# Side-chain recognition between a minibinder and the thioesterase YigI

The target was the medium/long-chain acyl-CoA thioesterase YigI from Burkholderiaceae.

Target sequence: MQTHVTAVAHVEQDDDDQIPEGFQLMPMFGPFHELVGAIWYRKSERGHVVGMRMREKHRNLGQMMHGGMVCMLADTAITWASKYSRQPPVKVLTTNLTVNFLGGAQPGDWVEAHVDVLRSGKRVVFSDCLIWANGLRIAQASAQFQVIGQMDG

Starting minibinder sequence: HSLADEIEQANLIEKIQYLMFQMQQVAQEDDELFAKLRGRFEKTMDELAARDSEVAQLAAEQMRAALRQLLRKKAQ

Predicted starting complex, target first:
Amino acid sequence: MQTHVTAVAHVEQDDDDQIPEGFQLMPMFGPFHELVGAIWYRKSERGHVVGMRMREKHRNLGQMMHGGMVCMLADTAITWASKYSRQPPVKVLTTNLTVNFLGGAQPGDWVEAHVDVLRSGKRVVFSDCLIWANGLRIAQASAQFQVIGQMDG
Amino acid sequence: HSLADEIEQANLIEKIQYLMFQMQQVAQEDDELFAKLRGRFEKTMDELAARDSEVAQLAAEQMRAALRQLLRKKAQ
Repeated sequence: MQTHVTAVAHVEQDDDDQIPEGFQLMPMFGPFHELVGAIWYRKSERGHVVGMRMREKHRNLGQMMHGGMVCMLADTAITWASKYSRQPPVKVLTTNLTVNFLGGAQPGDWVEAHVDVLRSGKRVVFSDCLIWANGLRIAQASAQFQVIGQMDG
Repeated sequence: HSLADEIEQANLIEKIQYLMFQMQQVAQEDDELFAKLRGRFEKTMDELAARDSEVAQLAAEQMRAALRQLLRKKAQ
């Protein structure tokens, strides 16, 4: 992966006109996130919202968002919200992720995961999200995490 | 490339991600705190970039680009 060339291409793909107001680029980097493209987040009164623009590279053999990509978004969103659910933030290890597929998204759709941190305990975090595209729910996910430490704040 | 080295690298990457998140939160609120966080971010990034690891060097370059973008947005 070429660093500066990849960053320039990444910026072109993430035109501000295509990203809803209030979202900031999620600062997650590395080869996997380079492969899947930009993930965005914003805070709401209820918790974290994590979004992405569905692109051709995310589709299944038909025209719908690949189930694995839906799982990736769910995992990323719930993990992000769970880590930053309290101060200082916690280090977590995913121990369970369950996804119910309710609908689909197509290339060009803005896809959002709305996360609800159901319980942030000393040893275990439980969180849930609903994933939306075009005003319709396309998935529901839940996850359980083991707390393995705290971040130094 | 021992296990201890891999764990240390992962901790540096997580720390840098957290520092960037913190800078994003205060960019429009507190210039003094932002500058302090930026200093720690850049120091931790230099540590990551000095490692003999293509993944660490890629992550450091991506994070420097993200910082430049944040600085442009803050100046607006």

All structures and binding effects described here were estimated by computation and would need to be confirmed by experiment.

## Round 1: Q25M

Gln25, in the binder's first helix, formed a hydrogen bond with target Tyr41. Following Q25M, predicted affinity decreased, and the starting sequence remained the working design. The variant could not be placed reliably on the target, but methionine was probably a poor substitute for the amide's hydrogen bonding.

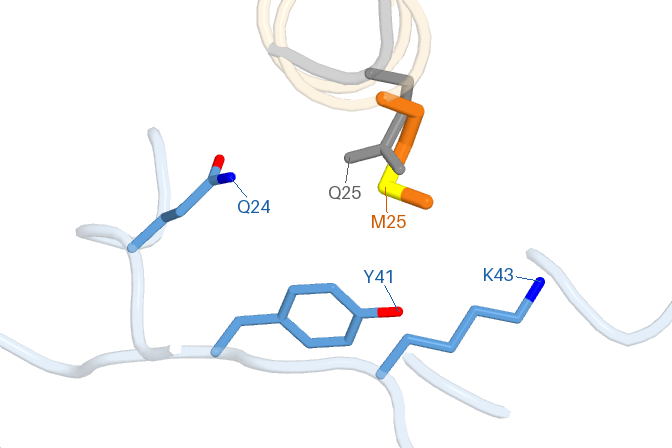
Binder mutation Q25M near target Gln24, Tyr41 and Lys43, with the old side chain in gray, the new one in orange and target residues in blue. Each close-up shows one of several predicted models, with close polar atoms joined by dashes; some don't hold up in repeat predictions, and the text doesn't count them.

## Round 2: Y18R+Q25L

In the first helix, binder Tyr18 rested against target Tyr84, Pro89 and Met151, while Gln25 bonded to target Tyr41. The prediction was that Y18R+Q25L greatly weakened binding, and the pair was discarded. No dependable structure emerged; lost aromatic packing, a lost hydrogen bond or both could have been responsible.

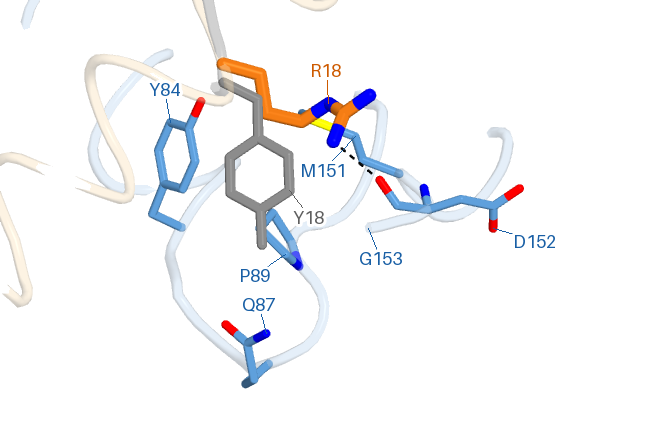
Binder mutation Y18R near target Tyr84, Pro89 and Met151.

## Round 3: Q17F+E61Y

Gln17, in the binder's first helix, only grazed target Pro27, Met28, Phe29 and Tyr84, and Glu61, in its third, had no stable partner. Bearing Q17F+E61Y, the binder was expected to bind far less strongly, and neither mutation was kept. Its placement was too uncertain to show which new ring was poorly tolerated.

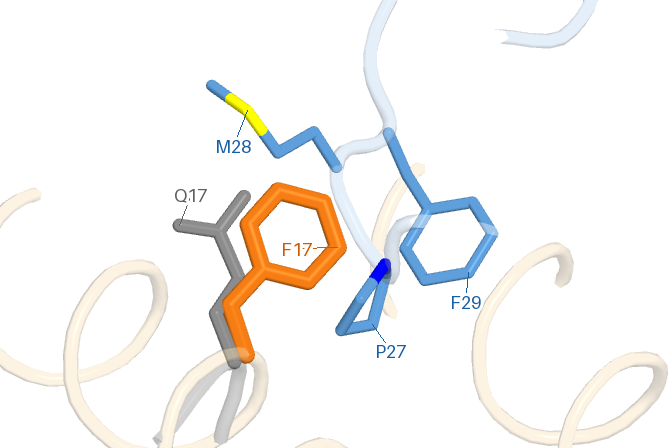
Binder mutation Q17F, superimposed on the earlier design's binding position, near target Pro27, Met28 and Phe29.

## Round 4: M63H

Met63, in the binder's third helix, lay against target Phe29. Computed affinity fell after M63H, so methionine stayed. Although the modelled complex was unreliable, a flexible, nonpolar side chain plausibly fitted the phenyl ring better than a polar imidazole did.

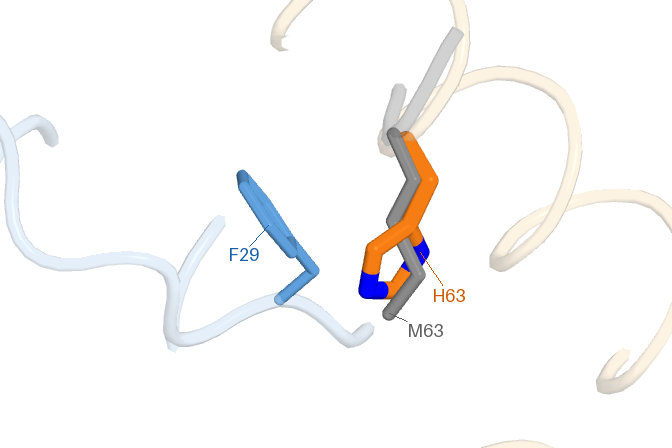
Binder mutation M63H beside target Phe29.

## Round 5: Q17E

Binder Gln17, in marginal contact with target Pro27, Met28, Phe29 and Tyr84, was replaced by glutamate. Q17E was predicted to strengthen binding greatly, and it entered the working design.

Glu17 settled against target Pro27 and Phe29 and formed a hydrogen bond with the Phe29 backbone. Elsewhere, binder Ala65 met target Glu12, and binder Glu14 lost its salt bridge to target Lys83. A carboxylate is a strong acceptor for a backbone NH, so it probably anchored this loop better than the similarly sized amide had.

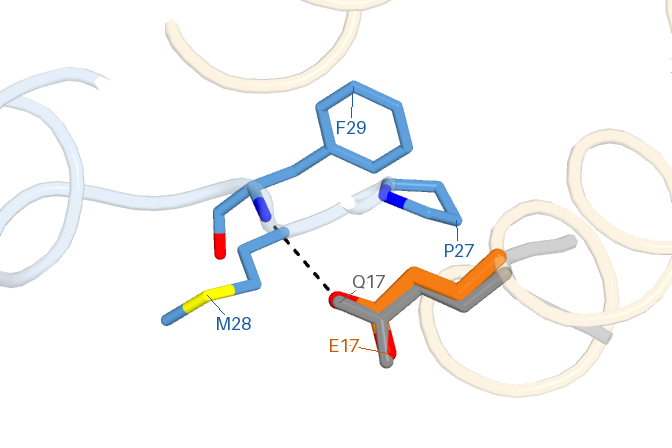
Binder mutation Q17E near target Pro27, Met28 and Phe29.

## Round 6: E14I+L58Y

Binder Glu14, in the first helix, now paired with target Lys91 and touched Met151; binder Leu58, in the third, contacted target His4, Pro31 and Glu34. With E14I+L58Y, the binder was modelled as binding much less strongly, and the pair was dropped. No trustworthy complex was obtained. Removing the salt bridge or crowding the leucine's site may have contributed.

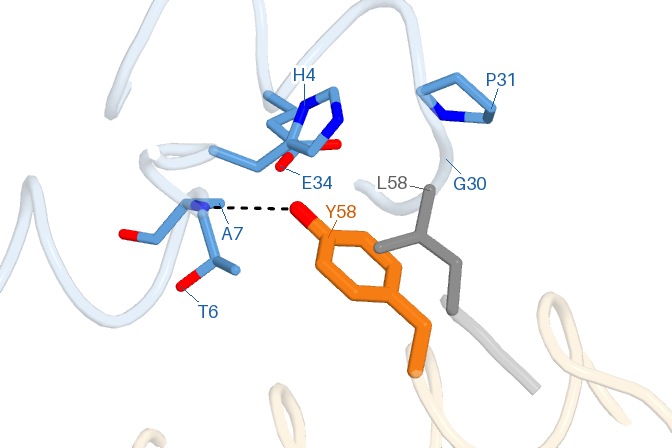
Binder mutation L58Y near target His4, Pro31 and Glu34.

## Round 7: A59Y

Ala59, in the binder's third helix, just brushed target Phe29. Predicted affinity dropped sharply following A59Y, and alanine was retained.

Tyr59 reached target Phe29 and Gly30, but binder Glu17 lost its bond to the Phe29 backbone, and binder Gln24 lost its hold on target Tyr41. The added bulk apparently gained local contact at the expense of more valuable interactions along the first helix.

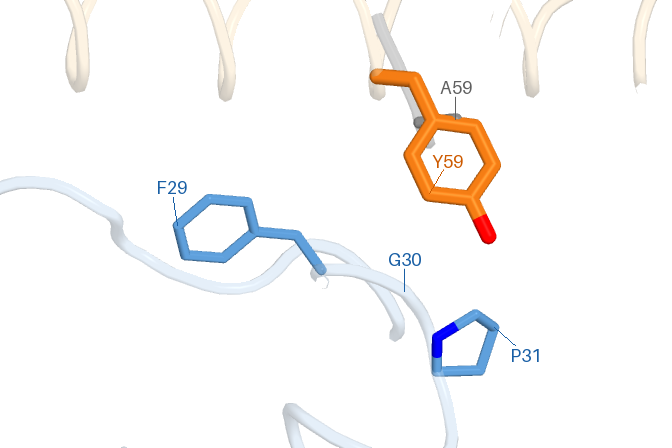
Binder mutation A59Y near target Phe29, Gly30 and Pro31.

## Round 8: M63R

Binder Met63, still against target Phe29, was changed to arginine. The calculations suggested that M63R weakened binding severely, and it was rejected.

Arg63 still touched Phe29, but the binder shifted. Despite some new contacts, its Val55 and Leu58 left target Pro31, and its Gln62 left Phe29. A charge beside this nonpolar patch probably favored a different, poorer seating.

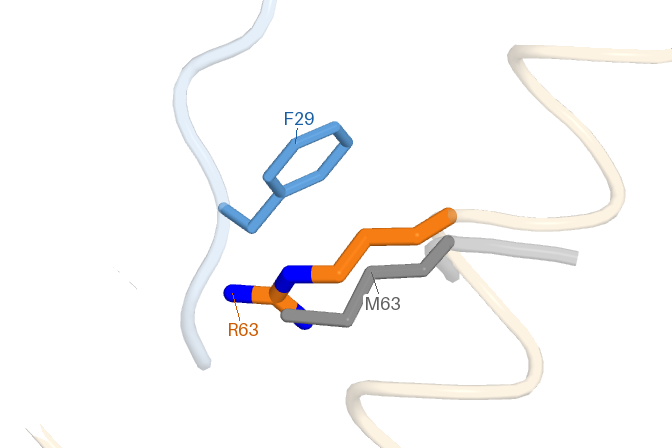
Binder mutation M63R beside target Phe29.

## Round 9: M63N+A65H

Along the third helix, binder Met63 touched target Phe29, and Ala65 touched target Glu12. Carrying M63N+A65H, the binder was expected to bind less strongly, so the working design stood.

Asn63 stayed against Phe29, His65 found no lasting partner, and binder Leu58 gained contact with target Gly30. The two effects were not separated, but the result was consistent with a preference for nonpolar character at position 63.

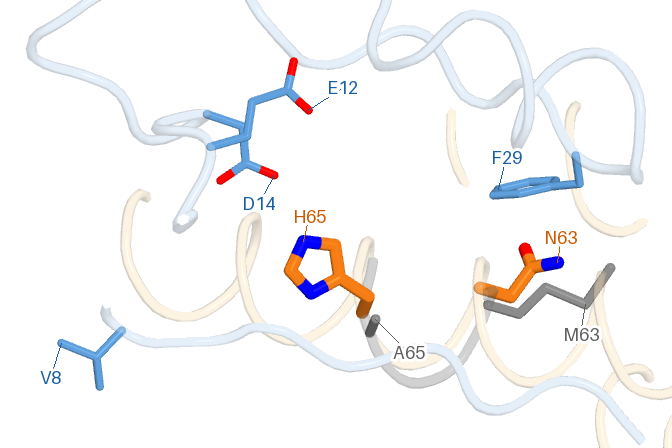
Binder mutations M63N+A65H near target Val8, Glu12, Asp14 and Phe29.

## Round 10: E17P+R68H

Binder Glu17 lay against target Pro27 and Phe29 and bonded to the latter's backbone, while Arg68, in the third helix, formed a salt bridge with target Glu12. Modelled affinity decreased steeply after E17P+R68H, and both were discarded.

The bound geometry was uncertain. Proline could not have supplied the side-chain hydrogen bond and may have distorted the helix, while a mostly neutral histidine would have paired poorly with glutamate.

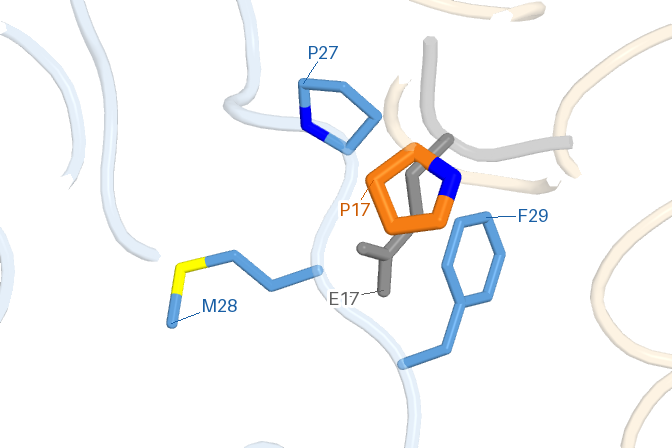
Binder mutation E17P near target Pro27, Met28 and Phe29.

## Round 11: F21Y+E61R

Phe21, in the binder's first helix, sat among target Tyr41, Trp80 and Tyr84; binder Glu61 only skimmed target His4 and Val8. The prediction was that F21Y+E61R strengthened binding, and both were carried forward.

Tyr21 kept the same aromatic neighbors, and Arg61 made no persistent contact. Binder Gln62 gained a hydrogen bond to target Glu34, binder Gln24 met the target's own Gln24, and binder Ala65 left target Glu12. Contacts at the mutated positions did not explain the gain, which may have been indirect.

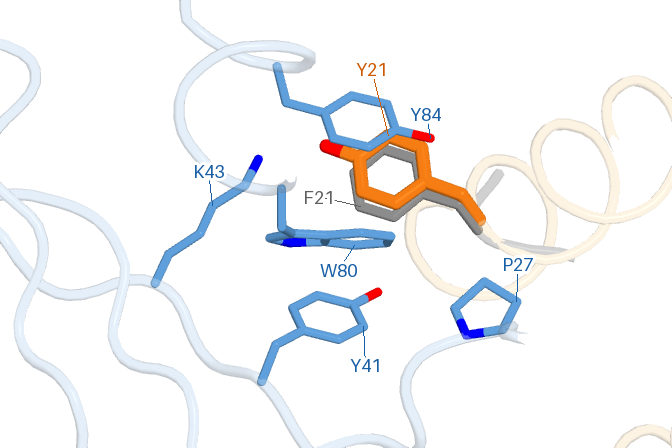
Binder mutation F21Y near target Tyr41, Trp80 and Tyr84.

## Round 12: Q24F+Q25F

Binder Gln24 and Gln25 both formed hydrogen bonds with target Tyr41; the former also bonded to the target's Leu25 backbone and touched its Gln24. Bearing Q24F+Q25F, the binder was predicted to bind far less strongly, and the glutamines stayed.

Phe24 met target Pro27, and Phe25 met target Gln24 and Tyr41. Binder Glu17 abandoned target Pro27 and Phe29 for a salt bridge with Lys83. Nonpolar contact apparently could not replace the directional bonds that positioned this helix.

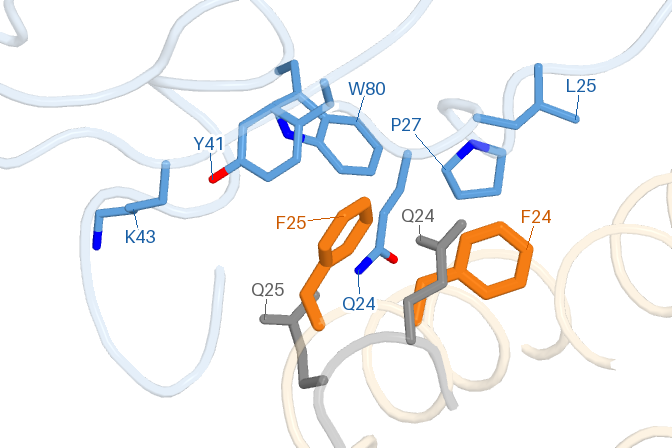
Binder mutations Q24F+Q25F near target Gln24, Leu25, Pro27 and Tyr41.

## Round 13: M20A+Q62N

Binder Met20, in the first helix, leaned on target Pro27. Binder Gln62, in the third, touched target Phe29 and Gly30 and bonded to Glu34 and the Gly30 backbone. Following M20A+Q62N, computed affinity declined, and the pair was set aside.

Ala20 contacted Pro27 and Phe29, but Asn62 kept only the Glu34 bond, and binder Val55 left target Pro31. Asparagine was probably too short to span the same partners, although trimming the methionine may also have mattered.

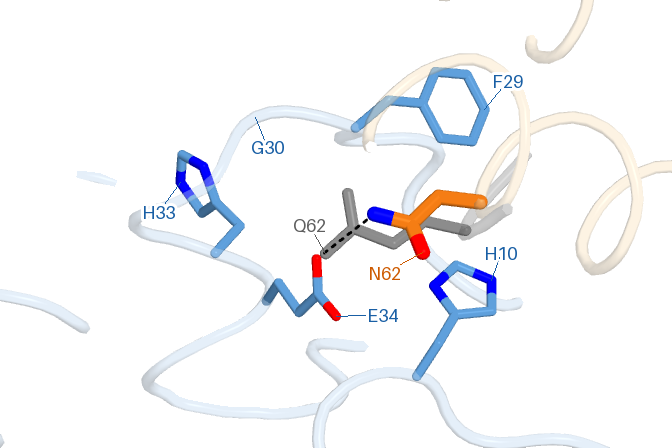
Binder mutation Q62N near target Phe29, Gly30 and Glu34.

## Round 14: E17L+L58K

Binder Glu17 held the target loop at Pro27 and Phe29, and binder Leu58 rested on target Pro31 and Glu34. E17L+L58K was estimated to weaken binding and was not adopted.

Leu17 touched target Pro27 and Met28 without the backbone bond, and Lys58 formed a salt bridge with Glu34. Binder Gln62 also lost its bond to target Gly30. The new ion pair seemingly did not compensate for a looser grip on the loop's backbone.

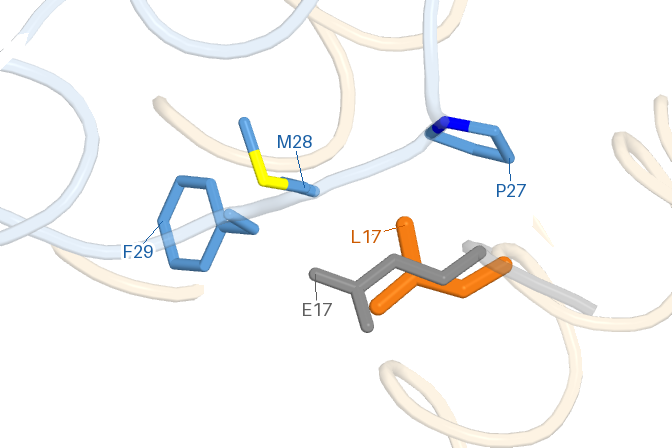
Binder mutation E17L near target Pro27, Met28 and Phe29.

## Round 15: E17F+Q69W

Binder Glu17 touched target Pro27 and bonded to the Phe29 backbone, whereas Gln69, in the third helix, scarcely reached target Leu25 and Trp40. With E17F+Q69W, the binder was expected to bind less strongly, and the working design was unchanged.

Trp69 lay against target Asp16, Leu25 and Trp40. Phe17 contacted Pro27, Met28 and Phe29 but made no hydrogen bond, and binder Met63 lost Phe29. Losses at this loop may have masked any benefit from the tryptophan.

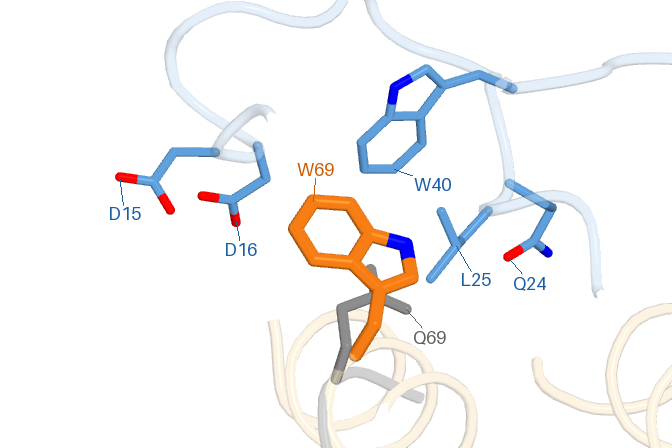
Binder mutation Q69W near target Asp16, Leu25 and Trp40.

## Round 16: I16G+Q69Y

Ile16, in the binder's first helix, made only glancing contact with target Phe29, as binder Gln69 did with target Leu25 and Trp40. Predicted affinity rose greatly after I16G+Q69Y, and both joined the working design.

Tyr69 fitted against target Val11, Asp16, Leu25 and Trp40. Gly16 remained peripheral, but binder Ile13 reached target Phe29, binder Glu17 reached target Met28, and the backbone of binder Gln24 bonded to target Gln24. The ring plausibly covered an underused surface, while glycine may have let the first helix settle closer; neither mutation was tested alone.

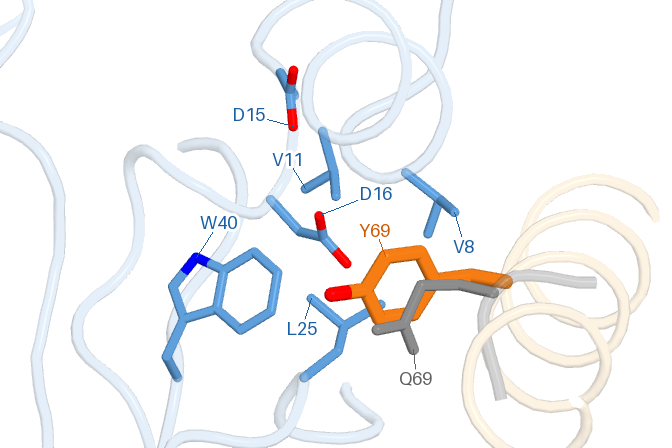
Binder mutation Q69Y near target Val11, Asp16, Leu25 and Trp40.

## Round 17: Y21F+R40K

Binder Tyr21 sat among target Tyr41, Trp80 and Tyr84, and Arg40, in the second helix, bonded to the backbone of target Gly153. The prediction was that Y21F+R40K left binding about the same, and the pair was not taken up.

Phe21 kept the aromatic contacts, Lys40 had no regular partner, and binder Gln24 lost its backbone bond to target Gln24. Unless opposing effects cancelled, neither the tyrosine hydroxyl nor the arginine's bond contributed much.

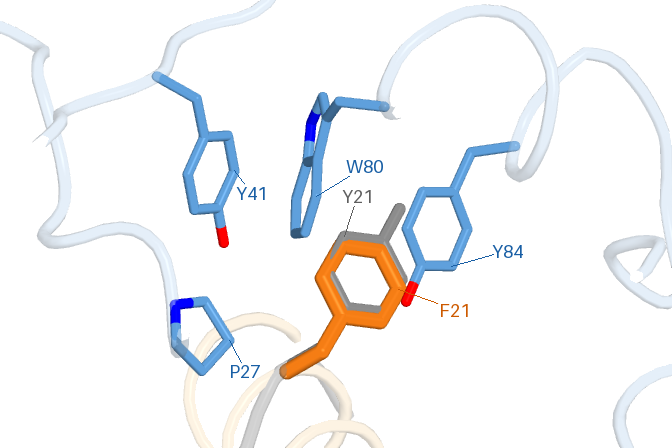
Binder mutation Y21F near target Tyr41, Trp80 and Tyr84.

## Round 18: Q24Y

Binder Gln24 formed hydrogen bonds with target Gln24, Tyr41 and the Leu25 backbone. Bearing Q24Y, the binder was computed to bind far less strongly, so glutamine was retained.

Tyr24 touched target Gln24 and Tyr41 without those bonds, and binder Glu17 lost target Pro27, Met28 and its bond to Phe29. As in round 12, a ring here seemed to disturb the neighboring polar anchor as well as its own site.

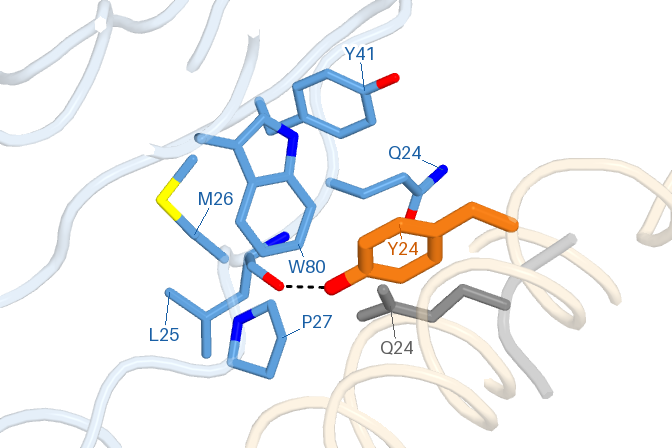
Binder mutation Q24Y near target Gln24, Leu25, Pro27 and Tyr41.

## The best design and the target's preferences

The best design came from round 16 and carried I16G+Q17E+F21Y+E61R+Q69Y. Its interface was modelled with confidence, and its predicted binding was far stronger than that of the starting sequence.

Final sequence: HSLADEIEQANLIEKGEYLMYQMQQVAQEDDELFAKLRGRFEKTMDELAARDSEVAQLAARQMRAALRYLLRKKAQ

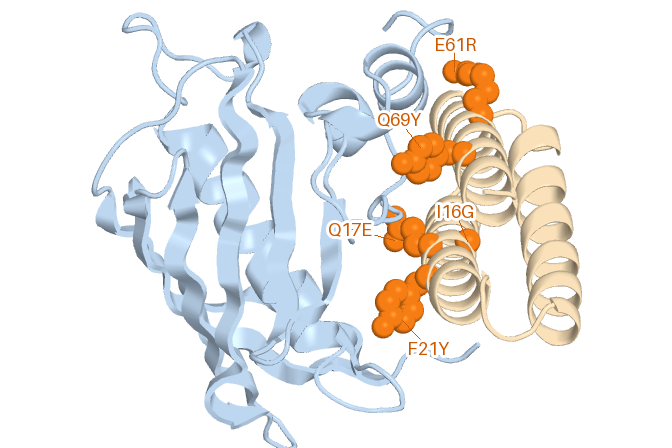
The whole final complex, with the target in pale blue, the binder in pale orange and side chains that differ from the start as orange spheres.

The predictions favored polar side chains that reached the backbone of the target's Leu25 to Gly30 loop: binder Glu17 for Phe29, Gln24 for Leu25 and Gln62 for Gly30. Binder Gln24 and Gln25 also held target Tyr41. Around these anchors, the preferred binder residues were nonpolar Met63 and small Ala59 beside target Phe29, with phenylalanine or tyrosine at position 21 for the target's aromatic cluster. Evidence from paired mutations alone also supported binder Tyr69 against target Leu25 and Trp40, the packing of binder Tyr18, Met20 and Leu58, and salt bridges from binder Glu14 and Arg68.

The predictions disfavored bulk at binder position 59, polar or charged residues at 63, and hydrophobic or aromatic replacements at 17, 24 and 25. Added packing was favored only when the hydrogen bonds to the target's loop survived.